# Editing a nanobody against a DUF4258 protein

The target is a DUF4258 domain-containing protein from Betaproteobacteria.

Target sequence: MGMPNQPLPFKLNDVNLLRLIREAAADTARVFITKHAKQRMRERKITPTQVHDCLRRGNVSEPAHATAKGDWQCSITWRNAGDEITVVTVLMRDENGDWVVVVTVF

Starting nanobody, numbered sequentially: QVQLVESGGGLVQAGGSLRLSCAASGRISSRMDNGWFRQAQGKEREFVATIRRSDGSTYYTNSVKGRFTISRDDATNTVYLQMNSLKPEDTAIYYCAADIFSRGEFDTDEDDYDYWGQGTQVTVSS

Predicted structure:
């Protein structure tokens, strides 16, 4: 267990944010998909497997920025076999580590 | 996942008070915004109150302002609704709700909330 309740850095660039997202998303139990994102997945016929693959293999398509709550957000896009999906992702940190929240997809 | 369990409902006379509790458990539940909704028989579920995790700010539906107070105890991960000066029209099933991500506005629409409790009945008699 790392130092408890350490806040995310004041500025987190795309490379470091993506690395942290990929590290957390290696464990599906650390990925939360919001009700809104689930609805968007149904509308766009995007599977949970595609979302998880995007988090693990995609690249930043909308730059890292801090949210009003002090978390970090970016968009990650992944292209595979003619399909392209973009996942809007927030990285949250607590005393138990990093968590990935999928806010929406398109 | 996140689990929400309400308690504290019951029967109370008009003018009385009741405090509802919502124990939140599960990973990341301490990072969520919380709300209370209610549903009277034959009506749609309606917003009552919300509390923002980031700064503790609160927002209430007009019919409960000055009578109800939402609060949160971060140490126990528990949300409260103190209901004073109760009226028969406050009779409803009260639901605790949690929202993983908000856009900076108060979340007053039930579709903004990701997790829900099973509800607790509040009955206010004349």
């Amino acid at each position: 267990m790392g130092m408890p309740n350490q806040p995310l850095p004041f500025k987190l660039n795309d490379v470091n944010l993506l690395r942290l997202i990929r590290e957390a998303a290696a464990d599906t139990a650390r990925v939360f998909i919001t009700k809104h994102a689930k609805q968007r997945m149904r509308e766009r016929k995007i599977t949970p497997t595609q979302v998880h693959d995007c988090l693990r293999r995609g690249n930043v398509s909308e730059p890292a920025h801090a949210t009003a709550k002090g978390d970090w957000q970016c968009s990650i896009t992944w292209r595979n076999a003619g399909d392209e999906i973009t996942v809007v992702t927030v990285l949250m940190r607590d005393e138990n580590g990093d968590w990935v929240v999928v806010v929406t997809v398109f | 996942q996140v689990q929400l369990v309400e308690s504290g409902g019951g029967l109370v006379q008009a003018g009385g008070s009741l405090r509802l509790s919502c124990a939140a458990s599960g990973r990341i539940s301490s990072r969520m915004d919380n709300g209370w909704f209610r549903q009277a028989q034959g009506k749609e579920r309606e917003f009552v109150a919300t509390i923002r995790r980031s700064d503790g700010s609160t927002y209430y539906t007009n019919s409960v302002k000055g009578r109800f107070t939402i609060s949160r105890d971060d140490a126990t991960n528990t949300v409260y609704l103190q209901m004073n000066s109760l009226k028969p029209e406050d009779t409803a099933i009260y639901y605790c709700a949690a929202d993983i991500f908000s856009r900076g506005e108060f979340d007053t629409d039930e579709d903004d909330y990701d997790y829900w409790g099973q509800g607790t009945q509040v009955t206010v008699s004349s």

All structures and binding outcomes here are computed, and none is measured.

## Round 1: I28K

I28K is predicted to render the binder far less potent than the starting design, which remains the working design. Ile28 in CDR1 rests against the target's Met92 and Trp99, whereas the lysine variant cannot be placed reliably. A charged side chain probably suits this hydrophobic patch poorly.

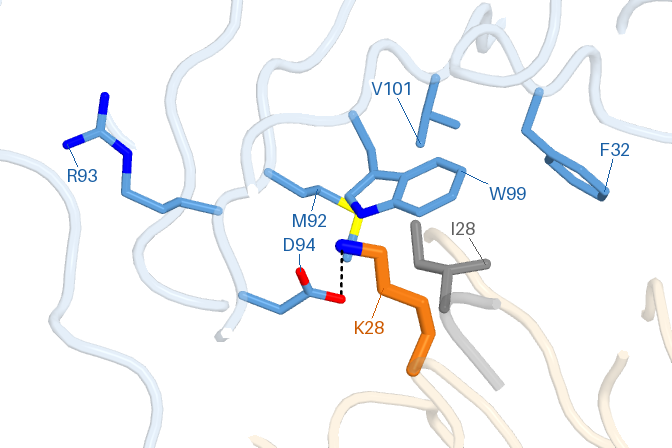
I28K, with the old side chain gray, the new one orange and target residues blue, including Met92 and Trp99. Each close-up shows one of several predicted models, with close polar atoms joined by dashes; a bond that most other predictions lack is treated as absent in the text.

## Round 2: E110Y

E110Y appears to have essentially no effect on predicted binding and is not kept. Glutamate and tyrosine at this CDR3 position both only graze the target's Lys35. A new contact between binder Gln1 and target Phe32 brings no evident benefit.

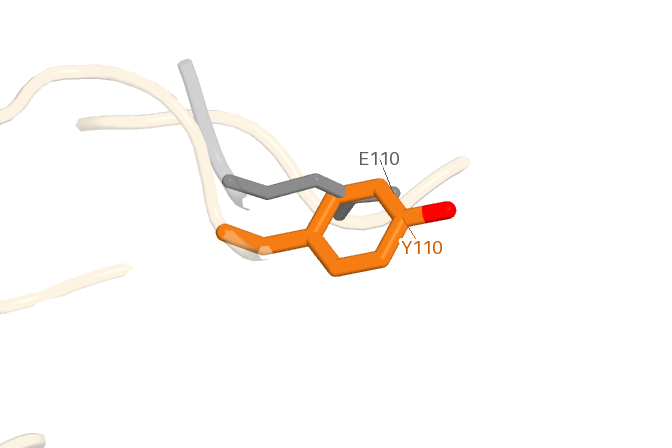
E110Y, with no target residue close enough to draw.

## Round 3: D114H

With D114H applied, predicted binding is reduced, and the edit is dropped. Asp114 in CDR3 hydrogen-bonds to the backbone of target Lys35. The variant's position is uncertain, but histidine may be unable to reproduce the bond made by the compact carboxylate.

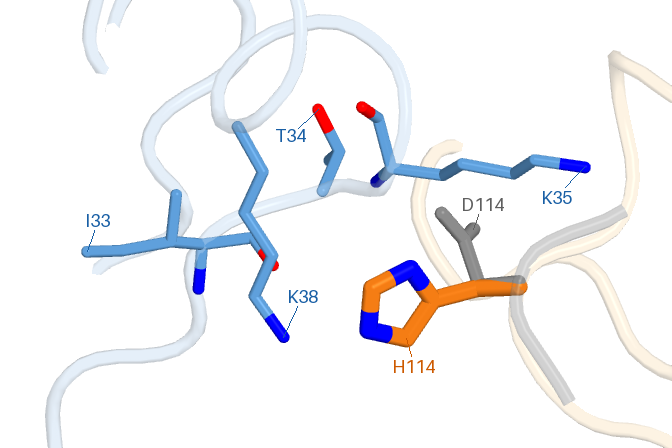
D114H laid onto the earlier design's pose, near target Thr34 and Lys35.

## Round 4: R31A

The R31A variant, built from the working design, is modelled as the weaker binder and is set aside. Arg31 in CDR1 forms a salt bridge with target Asp71 and a hydrogen bond to the backbone of target Arg93. Alanine's methyl group can make neither, and no dependable complex emerges.

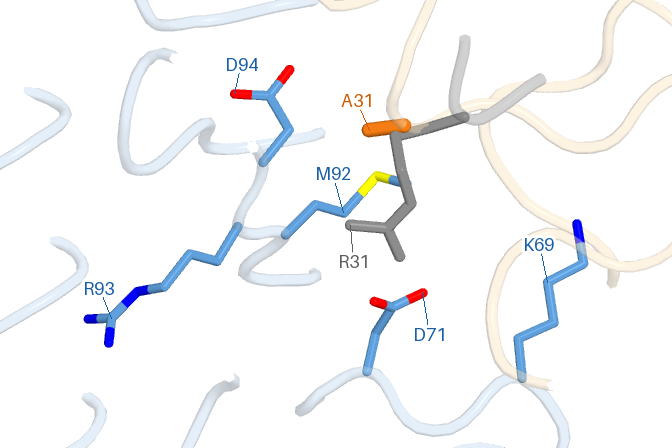
R31A beside target Asp71, Arg93 and Asp94.

## Round 5: I28V and S54I

Once I28V and S54I are made, the binder is expected to grip more loosely than the working design, so neither stays. Valine shortens the side chain that meets target Met92 and Trp99, while isoleucine replaces a CDR2 serine that only brushes target Lys69. Lost packing is plausible, but the variant has no clear placement and the two effects cannot be separated.

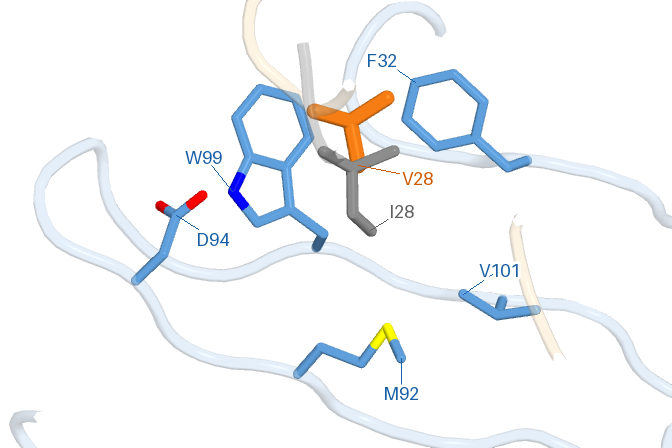
I28V near target Phe32, Met92 and Trp99.

## Round 6: F101Y and Y115L

F101Y and Y115L, both in CDR3, are predicted to render the binder more potent, and both enter the working design. Phe101 lies against the target's Val90 and Val103. Tyr101 packs against target Lys69, Val90 and Met92 and hydrogen-bonds to Thr67, suggesting that a ring with a polar tip suits this site. Binder Tyr115 only skims target Phe32, and Leu115 has no steady contact here.

Binder CDR1 also changes partners: Ser29 and the Ser30 backbone bond to target Asp94, and Ser29 takes over from Arg27 and Ile28 against target Trp99. Binder Asp33 loses its salt bridge to target Lys69. This round alone cannot assign the gain to either edit.

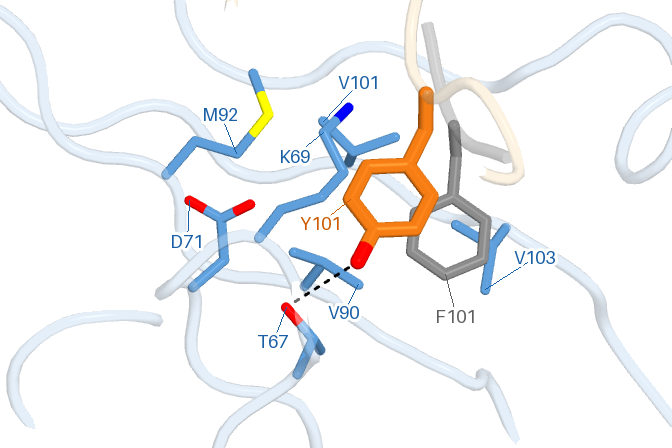
F101Y among target Thr67, Lys69, Val90 and Met92.

## Round 7: S30I and Y101N

S30I and Y101N together appear to impair predicted binding severely and are discarded. Binder Ser30 hydrogen-bonds to target Asp94 and Glu95. Isoleucine lacks its hydroxyl, and asparagine lacks the ring that binder Tyr101 packs with. Either loss could explain why no reliable complex is found.

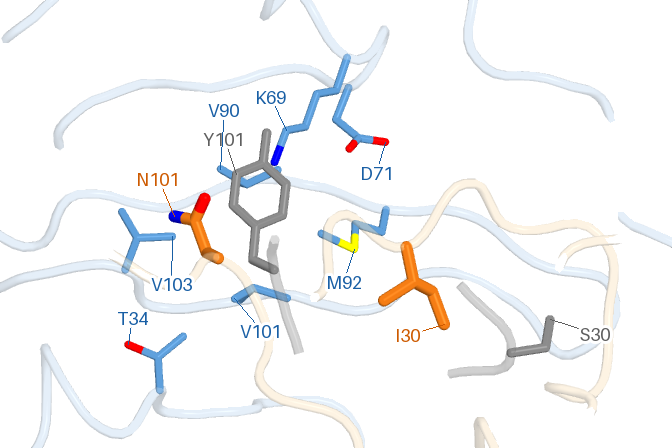
Y101N and S30I, with target residues including Lys69, Val90 and Met92.

## Round 8: S30T and M32Y

With S30T and M32Y applied in CDR1, modelled binding is enhanced, and both are carried forward. Thr30 retains a hydroxyl and the hydrogen bonds to target Asp94 and Glu95. Binder position 32 has no steady contact before or after. Elsewhere, binder Arg27 gains a salt bridge to target Asp27, and binder Asp114 settles against target Phe32. These additions may explain the gain, though neither edit is tested alone.

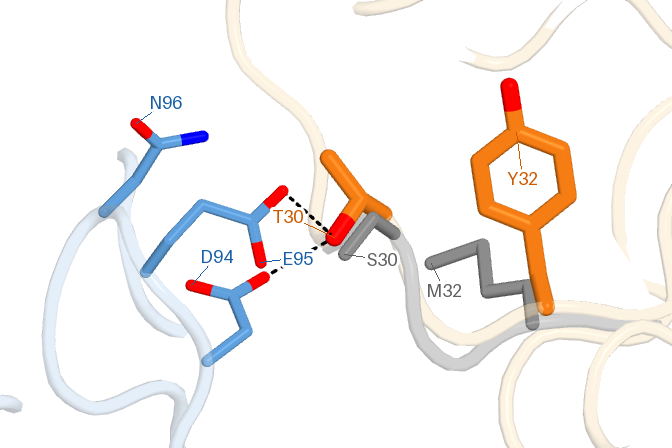
S30T and M32Y, with target Asp94, Glu95 and Asn96.

## Round 9: Y101N and L115F

The variant with Y101N and L115F is predicted to be much weaker than the working design and is dropped. By now, binder Tyr101 hydrogen-bonds to target Asp71 as well as Thr67, and binder Leu115 leans on target Phe32. The variant cannot be placed with confidence. Y101N is shared with round 7, which casts suspicion on losing the tyrosine without isolating it.

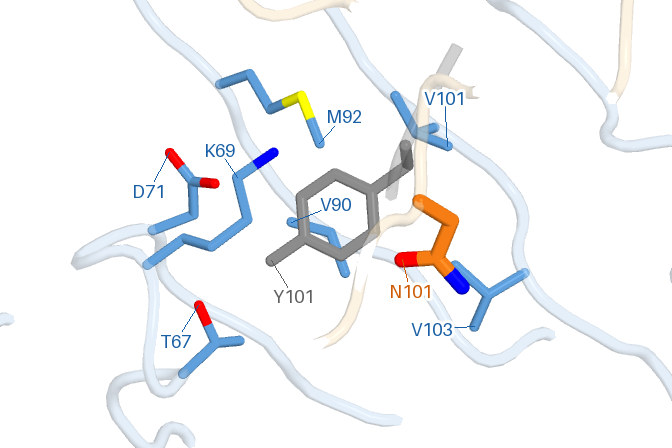
Y101N among target Thr67, Asp71, Val90 and Met92.

## Round 10: Y113M

Once Y113M is made, the binder is expected to grip about as tightly as the working design, which stays unchanged. Either side chain at this CDR3 position scarcely reaches target Lys35. Binder Arg27 regains contact with target Trp99, to no clear advantage.

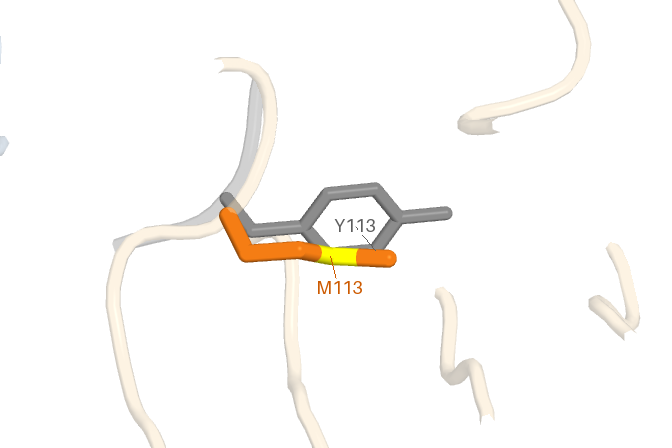
Y113M, with no target residue within drawing range.

## Round 11: R53K

R53K is predicted to render the binder more potent and joins the working design. It keeps a positive charge in CDR2 on a smaller side chain. Neither residue touches the target steadily, so the contacts do not explain the gain.

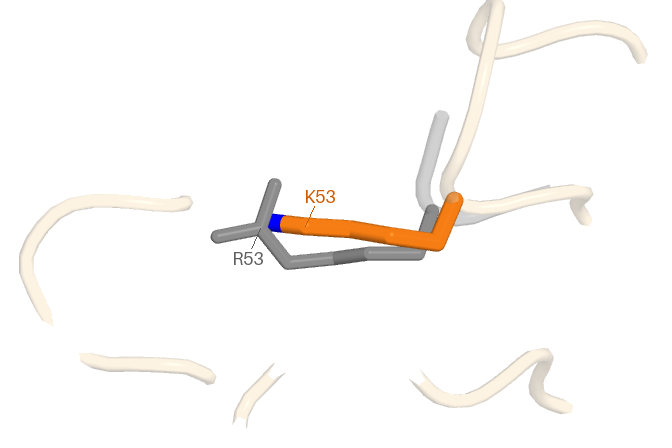
R53K, with no target residue near enough to show.

## Round 12: D114R and L115I

D114R and L115I appear to impair computed binding greatly, and neither is kept. Besides bonding to the backbone of target Lys35, binder Asp114 now packs against target Phe32 and Thr34, with binder Leu115 also on Phe32. Arginine reverses the charge and adds bulk, while isoleucine branches closer to the backbone. No trustworthy pose results. Losing the aspartate would fit round 3, though L115I may contribute.

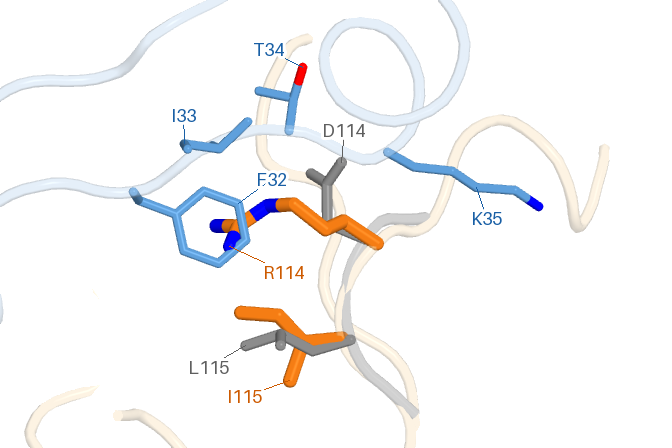
D114R and L115I laid onto the earlier design's pose, beside target Phe32, Thr34 and Lys35.

## Round 13: R103Y

With R103Y applied, predicted binding is maintained, and the edit is not adopted. Both side chains at this CDR3 position make only glancing contact with the target's Val103, which probably explains why trading a charge for a ring matters little.

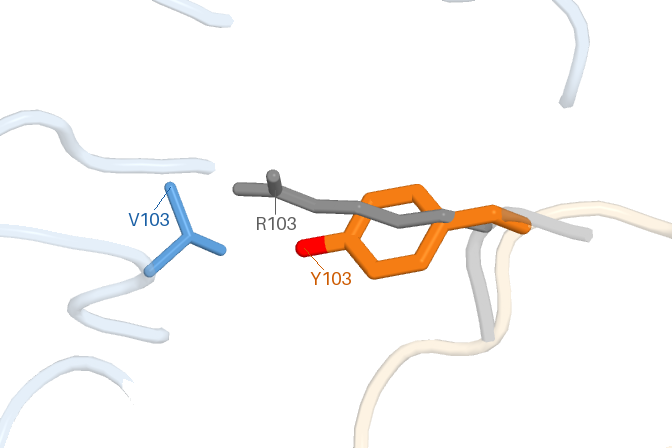
R103Y near the target's Val103.

## Round 14: Y101F

The Y101F variant, built from the working design, is modelled as the far weaker binder, so Tyr101 stays. Removing just the hydroxyl costs the hydrogen bonds to target Thr67 and Asp71. The ring keeps contact with target Val90 but exchanges Lys69, Asp71 and Met92 for the target's Val101 and Val103. This single edit isolates the hydroxyl's value and suggests that F101Y contributes to the gain in round 6.

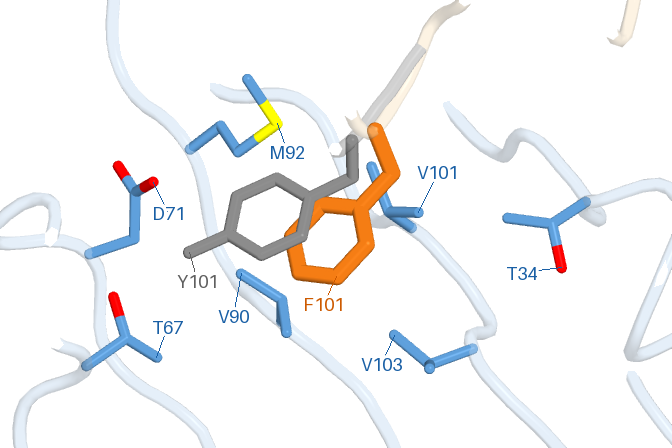
Y101F among target Thr67, Asp71, Val90, Val101 and Val103.

## Round 15: T30D

Once T30D is made, the binder is expected to grip far more loosely, and the edit is rejected. Asp30 keeps the backbone bond to target Asp94, but threonine's other hydrogen bonds give way to a negative charge beside target Asp94 and Glu95. Repulsion is the likely cause. Binder Arg27 also loses its salt bridge to target Asp27, and binder Tyr101 parts from target Asp71.

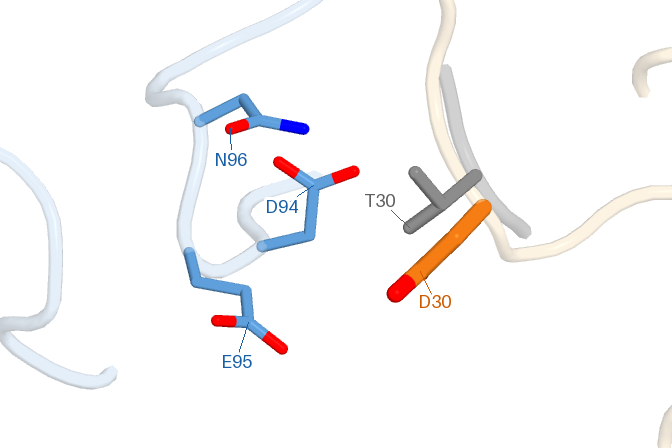
T30D beside target Asp94, Glu95 and Asn96.

## Round 16: S102D

S102D is predicted to render the binder less potent and is left out. Ser102 in CDR3 bonds through its backbone to target Lys69, whereas Asp102 hardly meets that lysine despite its opposite charge. Binder Tyr101 again loses target Asp71, suggesting that the edit disturbs how the loop sits.

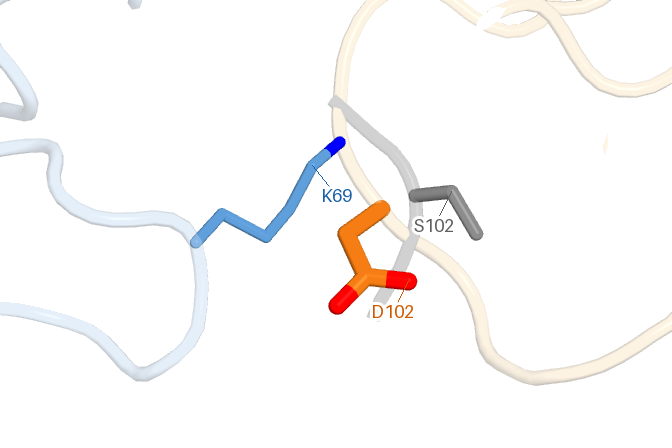
S102D near target Lys69.

## Round 17: Y101W and S102L

Y101W and S102L appear to impair modelled binding sharply, and both are dropped. Leu102 keeps the backbone bond to target Lys69 and adds packing against it. Trp101 rests on target Val90 and Val103 without tyrosine's bonds to Thr67 and Asp71. The resemblance to Y101F makes tryptophan the likelier cause, although it is not tested alone.

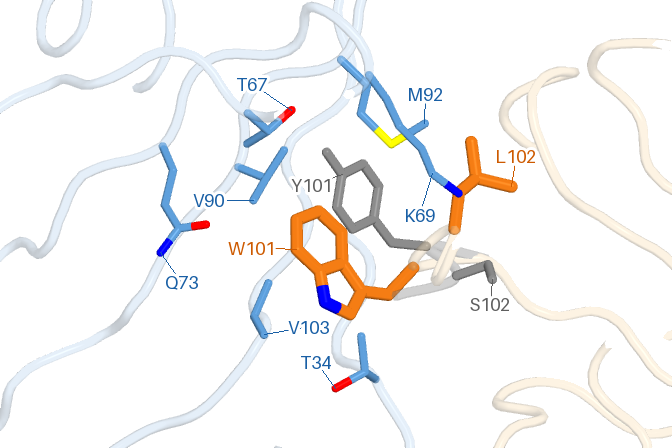
Y101W and S102L among target Thr67, Lys69, Val90 and Val103.

## Round 18: E105P

With E105P applied, predicted binding is enhanced, and the edit enters the working design. This CDR3 position has no steady target contact either way, so the contacts offer no explanation. Proline might stiffen the loop in a useful shape, or removing the charge might help.

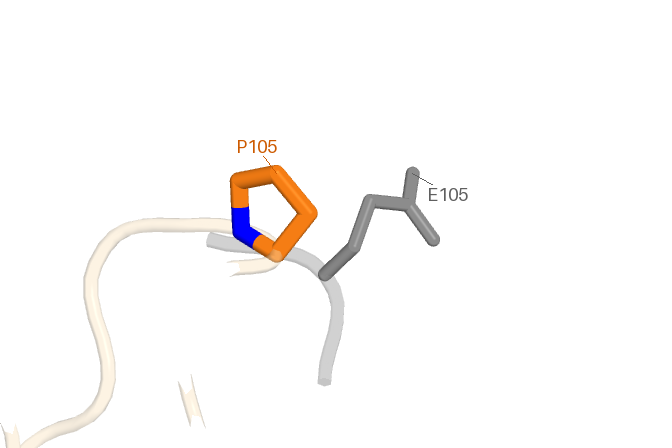
E105P, with no target residue close enough to appear.

## Round 19: G104R

The G104R variant is predicted to be neither stronger nor weaker than the working design and is not kept. Neither glycine nor arginine holds a target contact from this CDR3 position, which seems to tolerate the added bulk and charge.

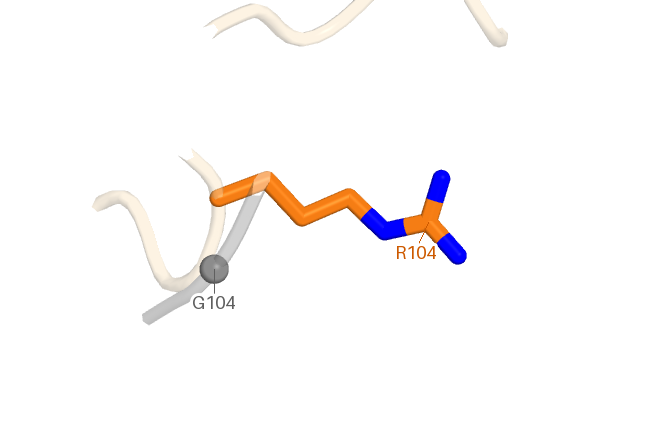
G104R, with no target residue near enough to draw.

## The final design

The best design is that of round 18, carrying S30T, M32Y, R53K, F101Y, E105P and Y115L. It is predicted to bind far better than the start, with a confidently modelled interface.

Final sequence: QVQLVESGGGLVQAGGSLRLSCAASGRISTRYDNGWFRQAQGKEREFVATIRKSDGSTYYTNSVKGRFTISRDDATNTVYLQMNSLKPEDTAIYYCAADIYSRGPFDTDEDDYDLWGQGTQVTVSS

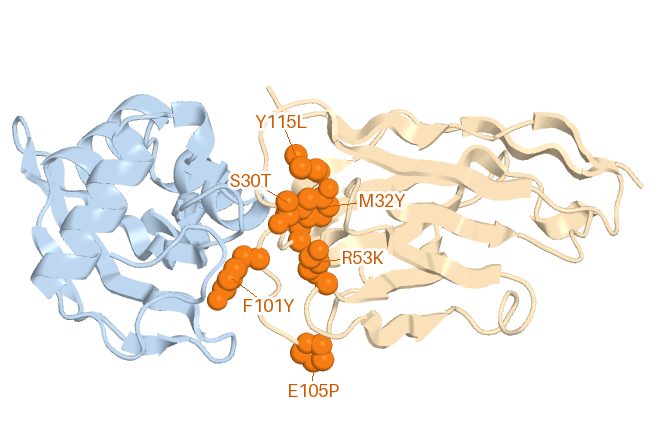
The final complex, with the target pale blue, the binder pale orange and side chains that differ from the start as orange spheres.

## What this target wants from a binder

The predictions most clearly favor tyrosine at binder position 101, with its ring against target Lys69, Val90 and Met92 and its hydroxyl bonding to Thr67 and Asp71. In CDR1 they favor a small hydroxyl-bearing residue at 30, facing target Asp94 and Glu95, and arginine at 31, paired with target Asp71. They also favor keeping binder Ile28, Ser102 and Asp114, the last of which bonds to the backbone of target Lys35.

Further modelled contacts include binder Ile100 and Leu115 on target Phe32, binder Ser29 on target Trp99, and salt bridges from binder Arg27 and Asp111 to target Asp27 and Lys35, respectively. None of these positions is tested alone. Binder Lys53 and Pro105 are favored without steady target contact, while the edits tried at 103, 104, 110 and 113 make little difference.

The predictions disfavor a binder with lysine at 28, aspartate at 30 or 102, or alanine at 31, along with every tested variant that replaces Tyr101 or Asp114.